Q: How does a binder grip exposed beta strands where greasy and aromatic side chains lie among acidic ones? That is the problem on the (S)-ureidoglycine aminohydrolase cupin domain-containing protein from Aspergillus flavus.

Target: MSVGFSHHANADKDNAEKPISCDFFRLEKGSPLVHTYMCDEMKIITKGEFQISDETGQTVSAKPGDVFYFPRGTKATYTTESYGVGFYVWLFHSRRSDEC

Starting nanobody: EVQLVESGGGLVQAGDSLRLSCTASGRTSSIYFTAWFRQAPGKEREFVSVIIWRNGYTDYADSVRGRFSISADSAKNTVYLQMNSLKPEDTAVYYCAVGGSPIVRVGPREEDFQHWGQGTQVTVSS

Predicted complex (target, then binder):
């Protein structure tokens, strides 16, 4: 498993209906990280690098400073030749626990 | 396969408006986002605007923000670029391009797009 650390923060005390949340993640070289986005998400790469592929087979290179929008429903696969760190933010768009 | 046809280019005066169209045909269900790029003589092609079909998210290059507006008509498989307050610096060949990936880079790059139109000339005279 190549997933490193995370630091989760949210503002649900101030806006329980539409909380804003953020976290960091780190991936080491090794097994790919597969993630299905349950919420719309914005992400900035802060260190290292990633190759990010999707369900269509397309791949993008991501470097520090790159910002991506991941629409809800996207299935992405992250790989790296060394390591990568990203910071991401999402909103809870729905009160239903199985949706954003 | 996807084919793209741009239209609406022409010669106008500074301060005028133009509306470009990009109509897609073929396997249009594989299109996730559509963008406009432009290339002025002697310059590299640069991003102008993007729209995501699913949710209407849009983005613009700083040089056109507030003057250009992108929109989509899913019934016609057509994306429009409304260009207001045109300047001589907007003179370029305008290309539409489509991406087949749901992942969108903020500040999209040419490498993010798999299919391109042949372009339409916009010339803005002083």
């Amino acid at each position: 498993m190549s997933v490193g650390f995370s630091h989760h923060a949210n503002a649900d005390k101030d806006n329980a209906e539409k909380p804003i949340s953020c976290d960091f993640f780190r991936l080491e070289k090794g097994s790919p990280l597969v993630h299905t986005y349950m919420c719309d998400e914005m992400k900035i790469i802060t260190k290292g690098e990633f190759q990010i592929s999707d369900e269509t087979g397309q791949t993008v290179s991501a470097k520090p400073g790159d910002v991506f929008y991941f629409p809800r429903g996207t299935k992405a696969t992250y790989t790296t030749e060394s390591y990568g760190v990203g910071f991401y933010v999402w909103l809870f768009h729905s009160r239903r626990s199985d949706e954003c | 396969e996807v084919q793209l046809v741009e239209s609406g280019g022409g010669l106008v005066q500074a301060g005028d408006s133009l509306r470009l169209s990009c109509t897609a045909s073929g396997r249009t269900s594989s299109i996730y986002f559509t963008a406009w790029f432009r290339q002025a003589p002697g310059k590299e092609r640069e991003f102008v605007s993007v729209i995501i079909w699913r949710n209407g998210y849009t983005d613009y290059a700083d040089s056109v923000r507030g003057r250009f507006s992108i929109s989509a008509d899913s019934a016609k498989n057509t994306v429009y670029l409304q260009m207001n307050s045109l300047k001589p610096e907007d003179t370029a060949v305008y290309y539409c391009a489509v991406g087949g990936s749901p992942i969108v880079r903020v500040g999209p790059r040419e490498e993010d797009f798999q299919h391109w139109g042949q372009g339409t000339q916009v010339t803005v005279s002083s």

A: It has to cover the greasy patches while giving polar groups partners. Here the binder's CDR3 pairs backbone to backbone with the strand carrying target Val67 and Tyr69, while CDR2 lies against Tyr69. Numbering is sequential along each chain, with no antibody scheme. All structures and binding effects here are model predictions, not experimental findings.

Q: Binder Arg54 in CDR2 salt-bridges target Asp40. In CDR3, Ser101 hydrogen-bonds to target Asp54, and Arg105 pairs with target Asp66 and rests on Phe68. Is R54E+S101R+R105Y better, worse or a tie?

A: Far worse, by prediction, with no reliable docking. Removing both arginines from their acidic partners may be responsible.

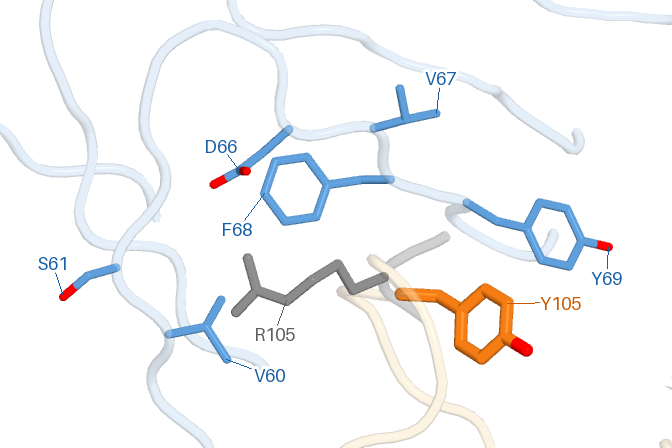
R105Y near target Asp66 and Phe68, with the old side chain gray, the new one orange and target residues blue. Only one of the repeated predictions is pictured each time, with dashes for its possible hydrogen bonds; some don't hold up in repeat predictions, and the text doesn't count them.

Q: Binder Ile103 in CDR3 sits against target Asp54, Phe68, Phe70 and Thr74. Does S101R+I103T, also replacing the serine beside Asp54, strengthen the hold?

A: No, predicted binding gets much weaker, and no convincing complex forms. Threonine may cover that aromatic patch poorly, or arginine may crowd the serine's space.

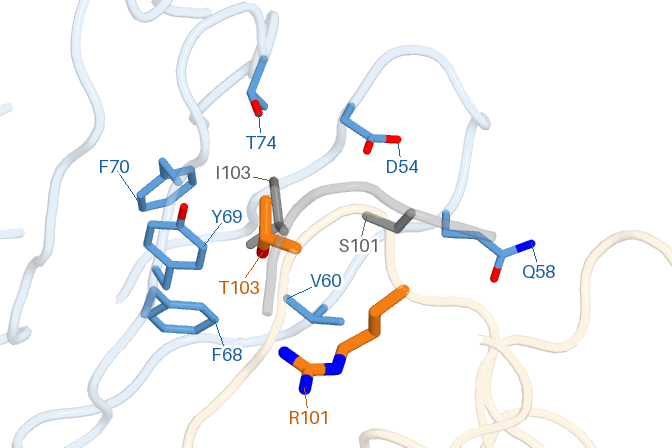
I103T and S101R near target Asp54, Phe68 and Phe70.

Q: Binder Tyr32 in CDR1 touches target Thr56, and Asn55 in CDR2 hydrogen-bonds to target Tyr69. Should I worry about Y32Q+N55W+R105H, which also replaces Asp66's partner?

A: Yes, binding is predicted to worsen. Trp55 keeps the Tyr69 bond, but Gln32 loses contact and His105 offers Asp66 only a hydrogen bond. The missing charge pair plausibly contributes.

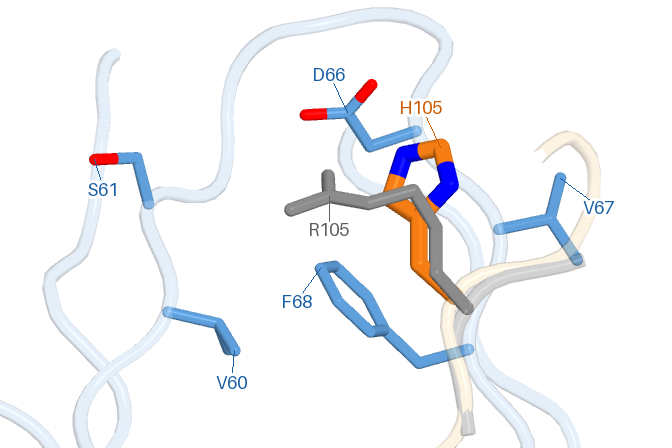
R105H beside target Asp66 and Phe68.

Q: In CDR3, binder Pro102 lies against target Asp54, Glu55 and Thr74, and Asp112 grazes target Val60. With Asn55 also leaving its place at Tyr69, is N55D+P102T+D112E a poorer binder?

A: Yes, far poorer in the model. Thr102 hydrogen-bonds to target Asp54 and Thr74, but Asp55 sits near target Asp40, and Glu112 has no stable partner. Repulsion and lost proline rigidity could both matter.

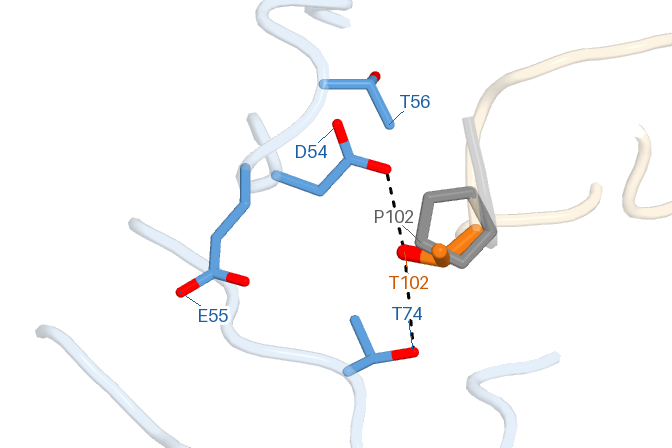
P102T near target Asp54 and Thr74.

Q: Is N55M+R105F tolerated, replacing polar partners of target Tyr69 and Asp66?

A: No, predicted affinity falls sharply, and the placement is uncertain. Phenylalanine might suit target Phe68, but it cannot balance Asp66's charge.

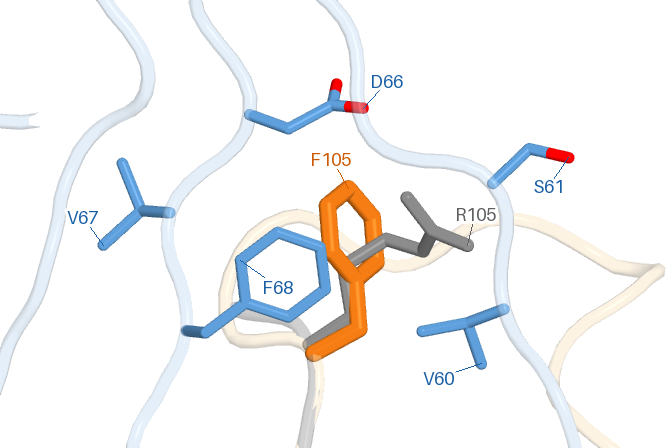
R105F near target Asp66 and Phe68.

Q: Binder Tyr57 in CDR2 leans on target Tyr69, Tyr32 on Thr56, and Ile103 on the phenylalanine pair. How would you tag Y32N+Y57F+I103D?

A: Much worse, as computed, without a trustworthy binding mode. The likeliest culprit is a carboxylate placed between aromatic rings and target Asp54.

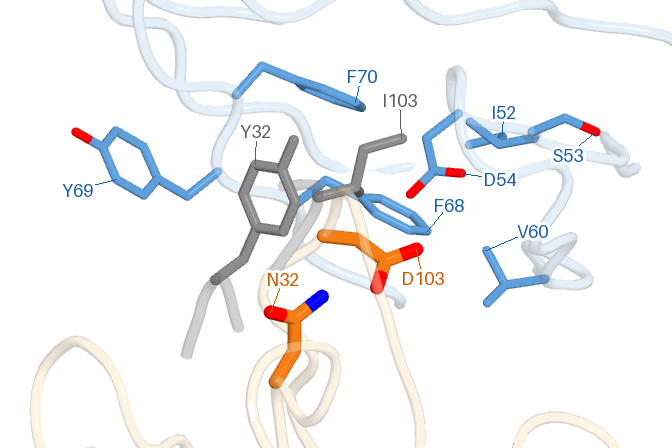
I103D and Y32N, with target Asp54, Phe68 and Phe70.

Q: The backbone of binder Gly100 in CDR3 hydrogen-bonds to target Thr56. Does R54Y+G100S+P102V, also changing the partners of Asp40 and Thr74, tighten binding?

A: No, modelled binding is far weaker. Ser100 keeps that bond and Val102 still meets target Asp54 and Thr74, while Tyr54 trades the salt bridge for contact with target Pro71. Binder Val104 stops packing against Tyr69, perhaps because the loop shifts.

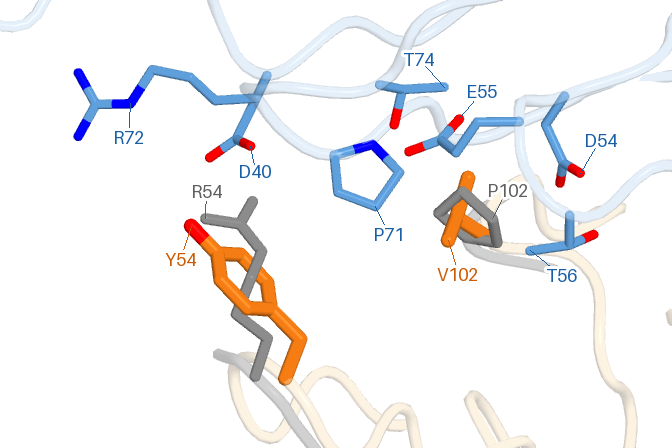
P102V and R54Y near target Asp40, Asp54, Pro71 and Thr74.

Q: Binder Ser30 in CDR1 has no steady contact, Gly100 bonds to target Thr56, and Val106 in CDR3 pairs with and packs against target Val67. Might S30D+G100T+V106L wreck binding?

A: No, it is predicted to enhance it, and this mutant becomes the current lead. Leu106 keeps both Val67 interactions, Thr100 only brushes the target, and Asp30 stays clear. Binder Pro102 gains contact with target Pro71. Leucine may fill the space better, but no substitution can be credited alone.

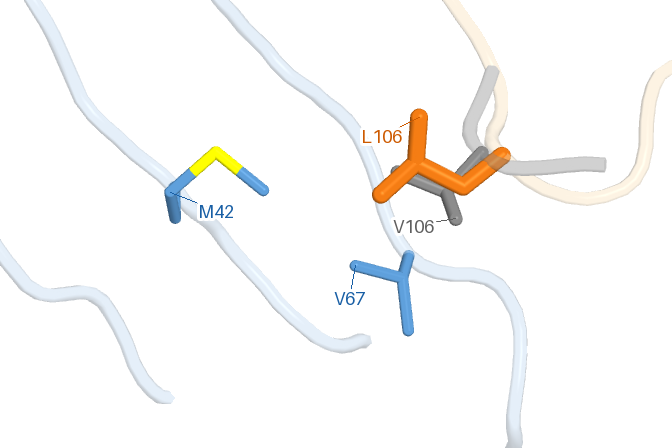
V106L beside target Met42 and Val67.

Q: Binder Arg54 now meets target Asp40 and Pro71, close to the like-charged Arg72, and Ile103 still covers both phenylalanines. Is R54L+I103L poorer than the current lead?

A: Yes, it is predicted to be poorer. Leu54 keeps only Pro71. Leu103 holds Phe70 but leaves Phe68 and Thr74 for target Ile52, Ser53 and Gln58, suggesting that shape matters as well as greasiness.

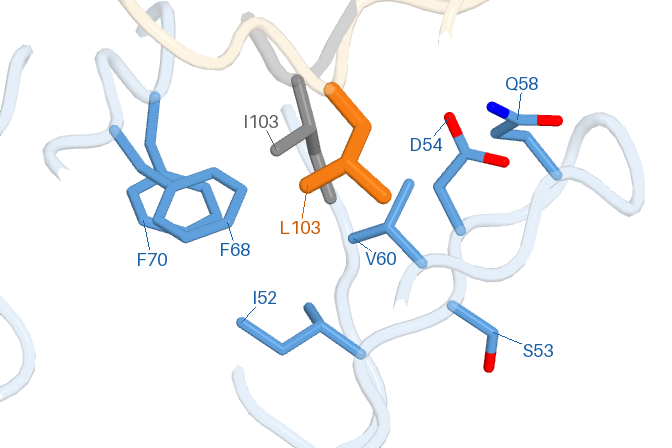
I103L among target Ile52, Gln58, Phe68 and Phe70.

Q: Binder Asp30 is free, Pro102 touches target Asp54 and Pro71, and Gln114 in CDR3 hydrogen-bonds to target Gln58. Is D30S+P102T+Q114A tolerated?

A: No, computed affinity drops. Thr102 again adds hydrogen bonds, but Ala114 loses Gln58, Ser30 touches nothing, and binder Arg54 lets go of Asp40. The new bonds apparently cannot repay the losses.

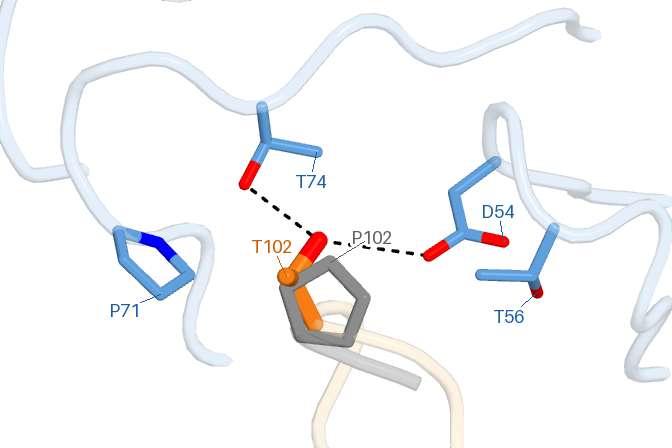
P102T near target Asp54, Pro71 and Thr74.

Q: Binder Asn55 now skims target Tyr69, Leu106 lies on Val67, and Arg109 in CDR3 salt-bridges target Asp66. Better, worse or tied for N55L+L106Y+R109N?

A: Worse, the model says. Leu55 packs on Tyr69 and Tyr106 extends to target Met42 and Tyr69, but Asn109 merely grazes target Lys63. Losing the Asp66 bridge may outweigh the added packing.

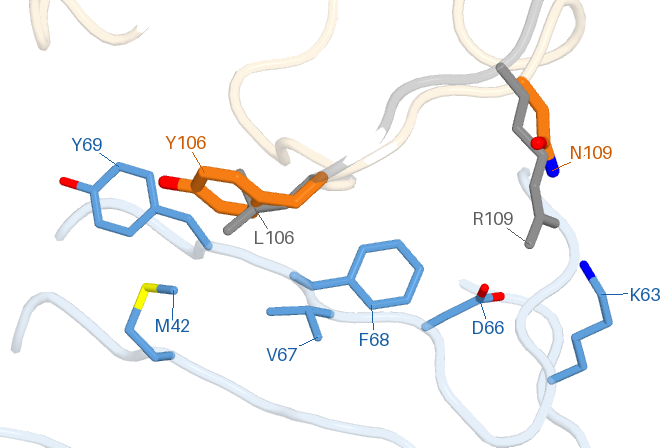
L106Y and R109N near target Met42, Lys63, Asp66 and Val67.

Q: Binder Val104 in CDR3 pairs with target Tyr69's backbone and packs against that residue, while Arg54 bridges to Asp40. Does R54K+V104F strengthen the grip?

A: Yes, predicted binding strengthens, making this the current lead. Phe104 keeps both Tyr69 interactions, whereas Lys54 only brushes target Pro71 and Arg72. The Asp40 bridge therefore looks dispensable. A larger surface against Tyr69 may help, though the contacts don't settle it.

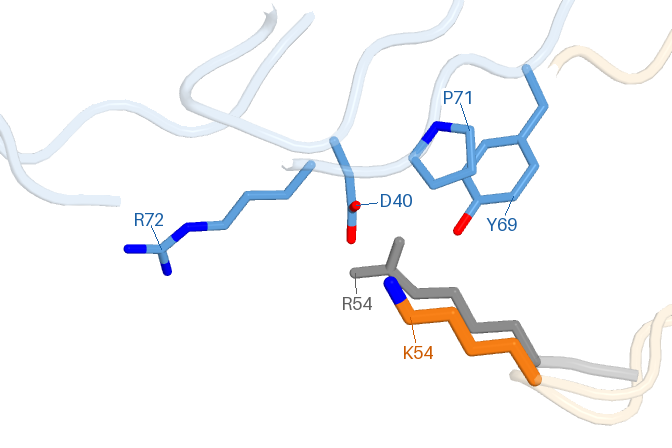
R54K near target Asp40, Pro71 and Arg72.

Q: Binder Ser101 bonds to target Asp54, and Arg109 to Asp66. Is S101Y+R109K cause for concern?

A: Yes, binding is expected to weaken. Tyr101 spreads from target Ile52 to Val60 but drops the Asp54 hydrogen bond, and binder Pro102 and Ile103 each lose a contact. Lys109 keeps its bridge but nears target Lys63. Bulk may be displacing the loop.

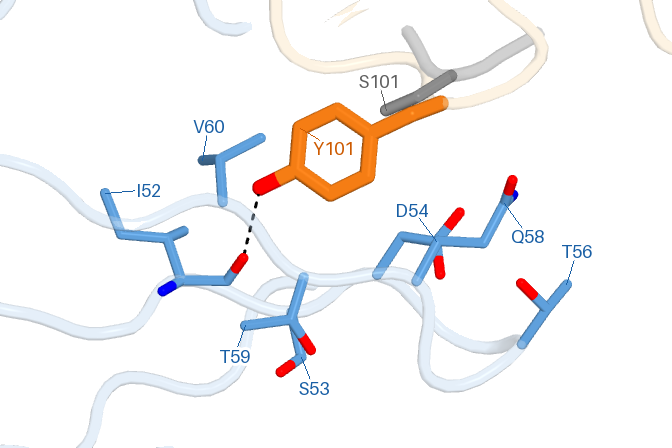
S101Y near target Ile52, Asp54, Gln58 and Val60.

Q: Binder Pro102 touches target Pro71, Ile103 the phenylalanines, and Arg105 Asp66, Phe68 and Ser61's backbone. Is P102E+I103V+R105Y a poorer binder?

A: Yes, predicted to be much poorer, with no dependable pose. It puts an acid near target Asp54, trims a hydrophobic side chain and removes a salt bridge, any of which could hurt.

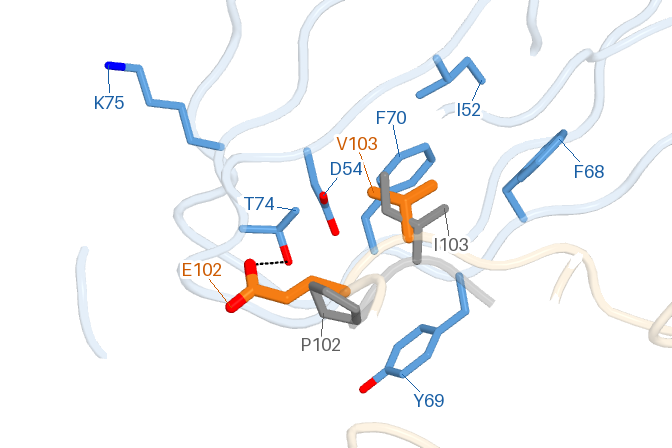
I103V and P102E near target Asp54, Phe68, Phe70 and Thr74.

Q: Binder Lys54 and Asn55 lightly touch target Pro71 and Tyr69, respectively, while Ile103 spans Phe68 and Phe70. Does affinity survive K54R+N55R+I103S?

A: No, modelled affinity declines. Arg54 finds no lasting partner, Arg55 rests on Tyr69, and Ser103 retains only Phe70. Serine is probably too small and polar for this patch.

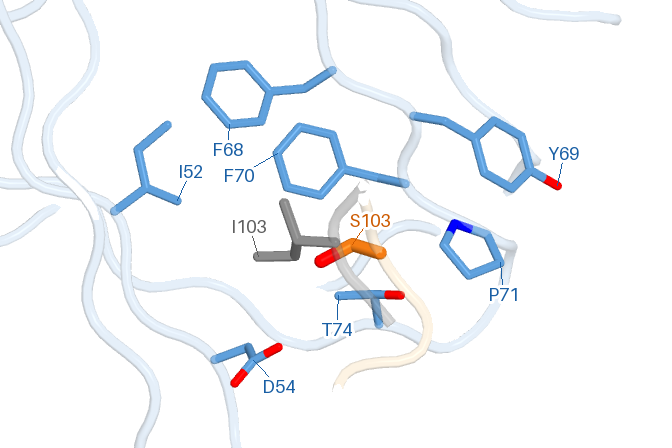
I103S near target Phe68 and Phe70.

Q: Binder Ser101, Phe104 and Arg109 engage target Asp54, Tyr69 and Asp66, respectively. Which tag fits S101D+F104V+R109K?

A: Far worse, according to the prediction. Val104 keeps the Tyr69 contacts, but Asp101 faces the like charge of Asp54 and Lys109 loses Asp66. Unfavorable electrostatics seem the likeliest explanation.

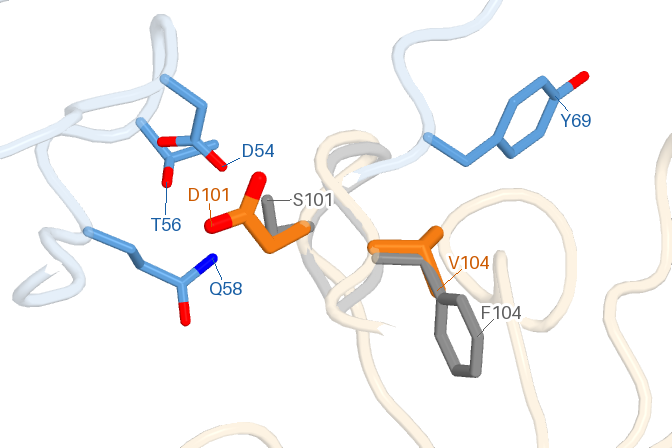
F104V and S101D near target Tyr69 and Asp54.

Q: Binder Phe104 lies against target Tyr69, and Asp112 skims Val60. Does F104M+D112E improve the hold?

A: No, predicted binding stays roughly where it was, and the current lead stands. Met104 keeps the backbone pairing without the packing, Glu112 settles on Val60, and binder Asn55 hydrogen-bonds to Tyr69. Small gains and losses may cancel.

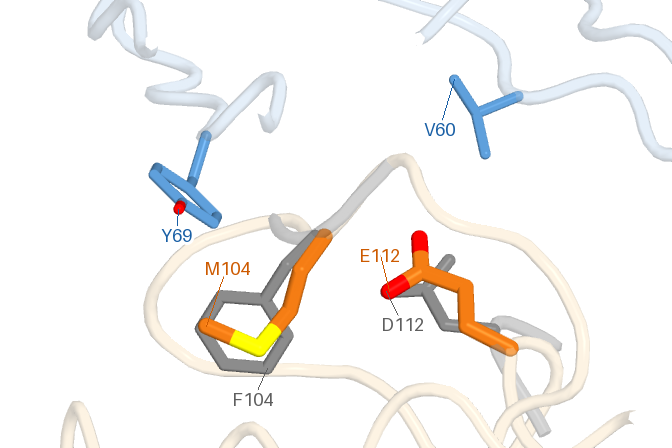
F104M and D112E beside target Tyr69 and Val60.

Q: Binder Phe33 in CDR1 has no steady target contact, while Phe104 pairs with and packs on Tyr69. Should F33R+F104I worry me?

A: No, predicted binding improves, and this mutant becomes the current lead. Ile104 keeps Tyr69 and reaches target Pro71. Binder Lys54 gains a hydrogen bond to target Arg72's backbone and Thr100 bonds to Gln58, though residues 101 to 103 each shed a contact. Branched isoleucine may suit strand pairing, but Arg33, while off the target, could act indirectly.

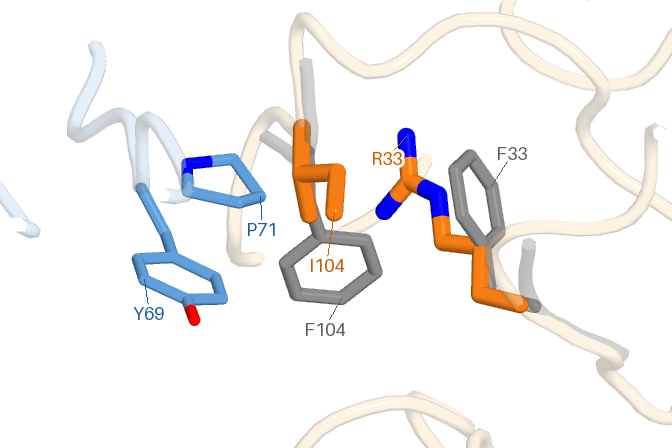
F104I and F33R, with target Tyr69 and Pro71.

Q: Which design is best overall?

A: That last mutant, carrying S30D+F33R+R54K+G100T+V104I+V106L. It is predicted to bind far better than the start, with a confidently modelled interface.

Final nanobody: EVQLVESGGGLVQAGDSLRLSCTASGRTSDIYRTAWFRQAPGKEREFVSVIIWKNGYTDYADSVRGRFSISADSAKNTVYLQMNSLKPEDTAVYYCAVGTSPIIRLGPREEDFQHWGQGTQVTVSS

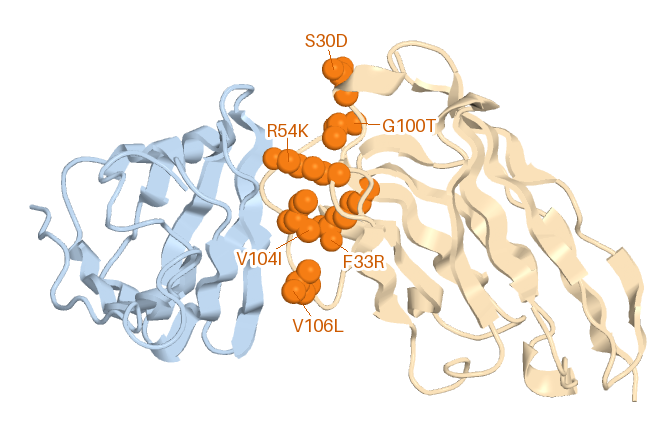
The final complex, with the target pale blue, the binder pale orange and side chains that differ from the start as orange spheres.

Q: What does this target want from a binder?

A: The predictions favor a CDR3 that pairs with the target strand through hydrophobic residues, best seen with Ile104 at target Tyr69 and Leu106 at Val67. They favor binder Ile103 over target Phe68 and Phe70, with Arg105 and Arg109 both serving target Asp66. Small, polar Ser101 and rigid Pro102 suit the area around target Asp54, while Thr100 and Gln114 meet target Gln58. In CDR2, binder Ile52 and Asn55 flank Tyr69, and lysine suffices at position 54.

They disfavor acids near target Asp40 or Asp54, bulk at binder position 101, replacing Pro102 or Ile103, and removing either arginine from Asp66. Since every mutant combines substitutions, these preferences are inferred from recurring patterns.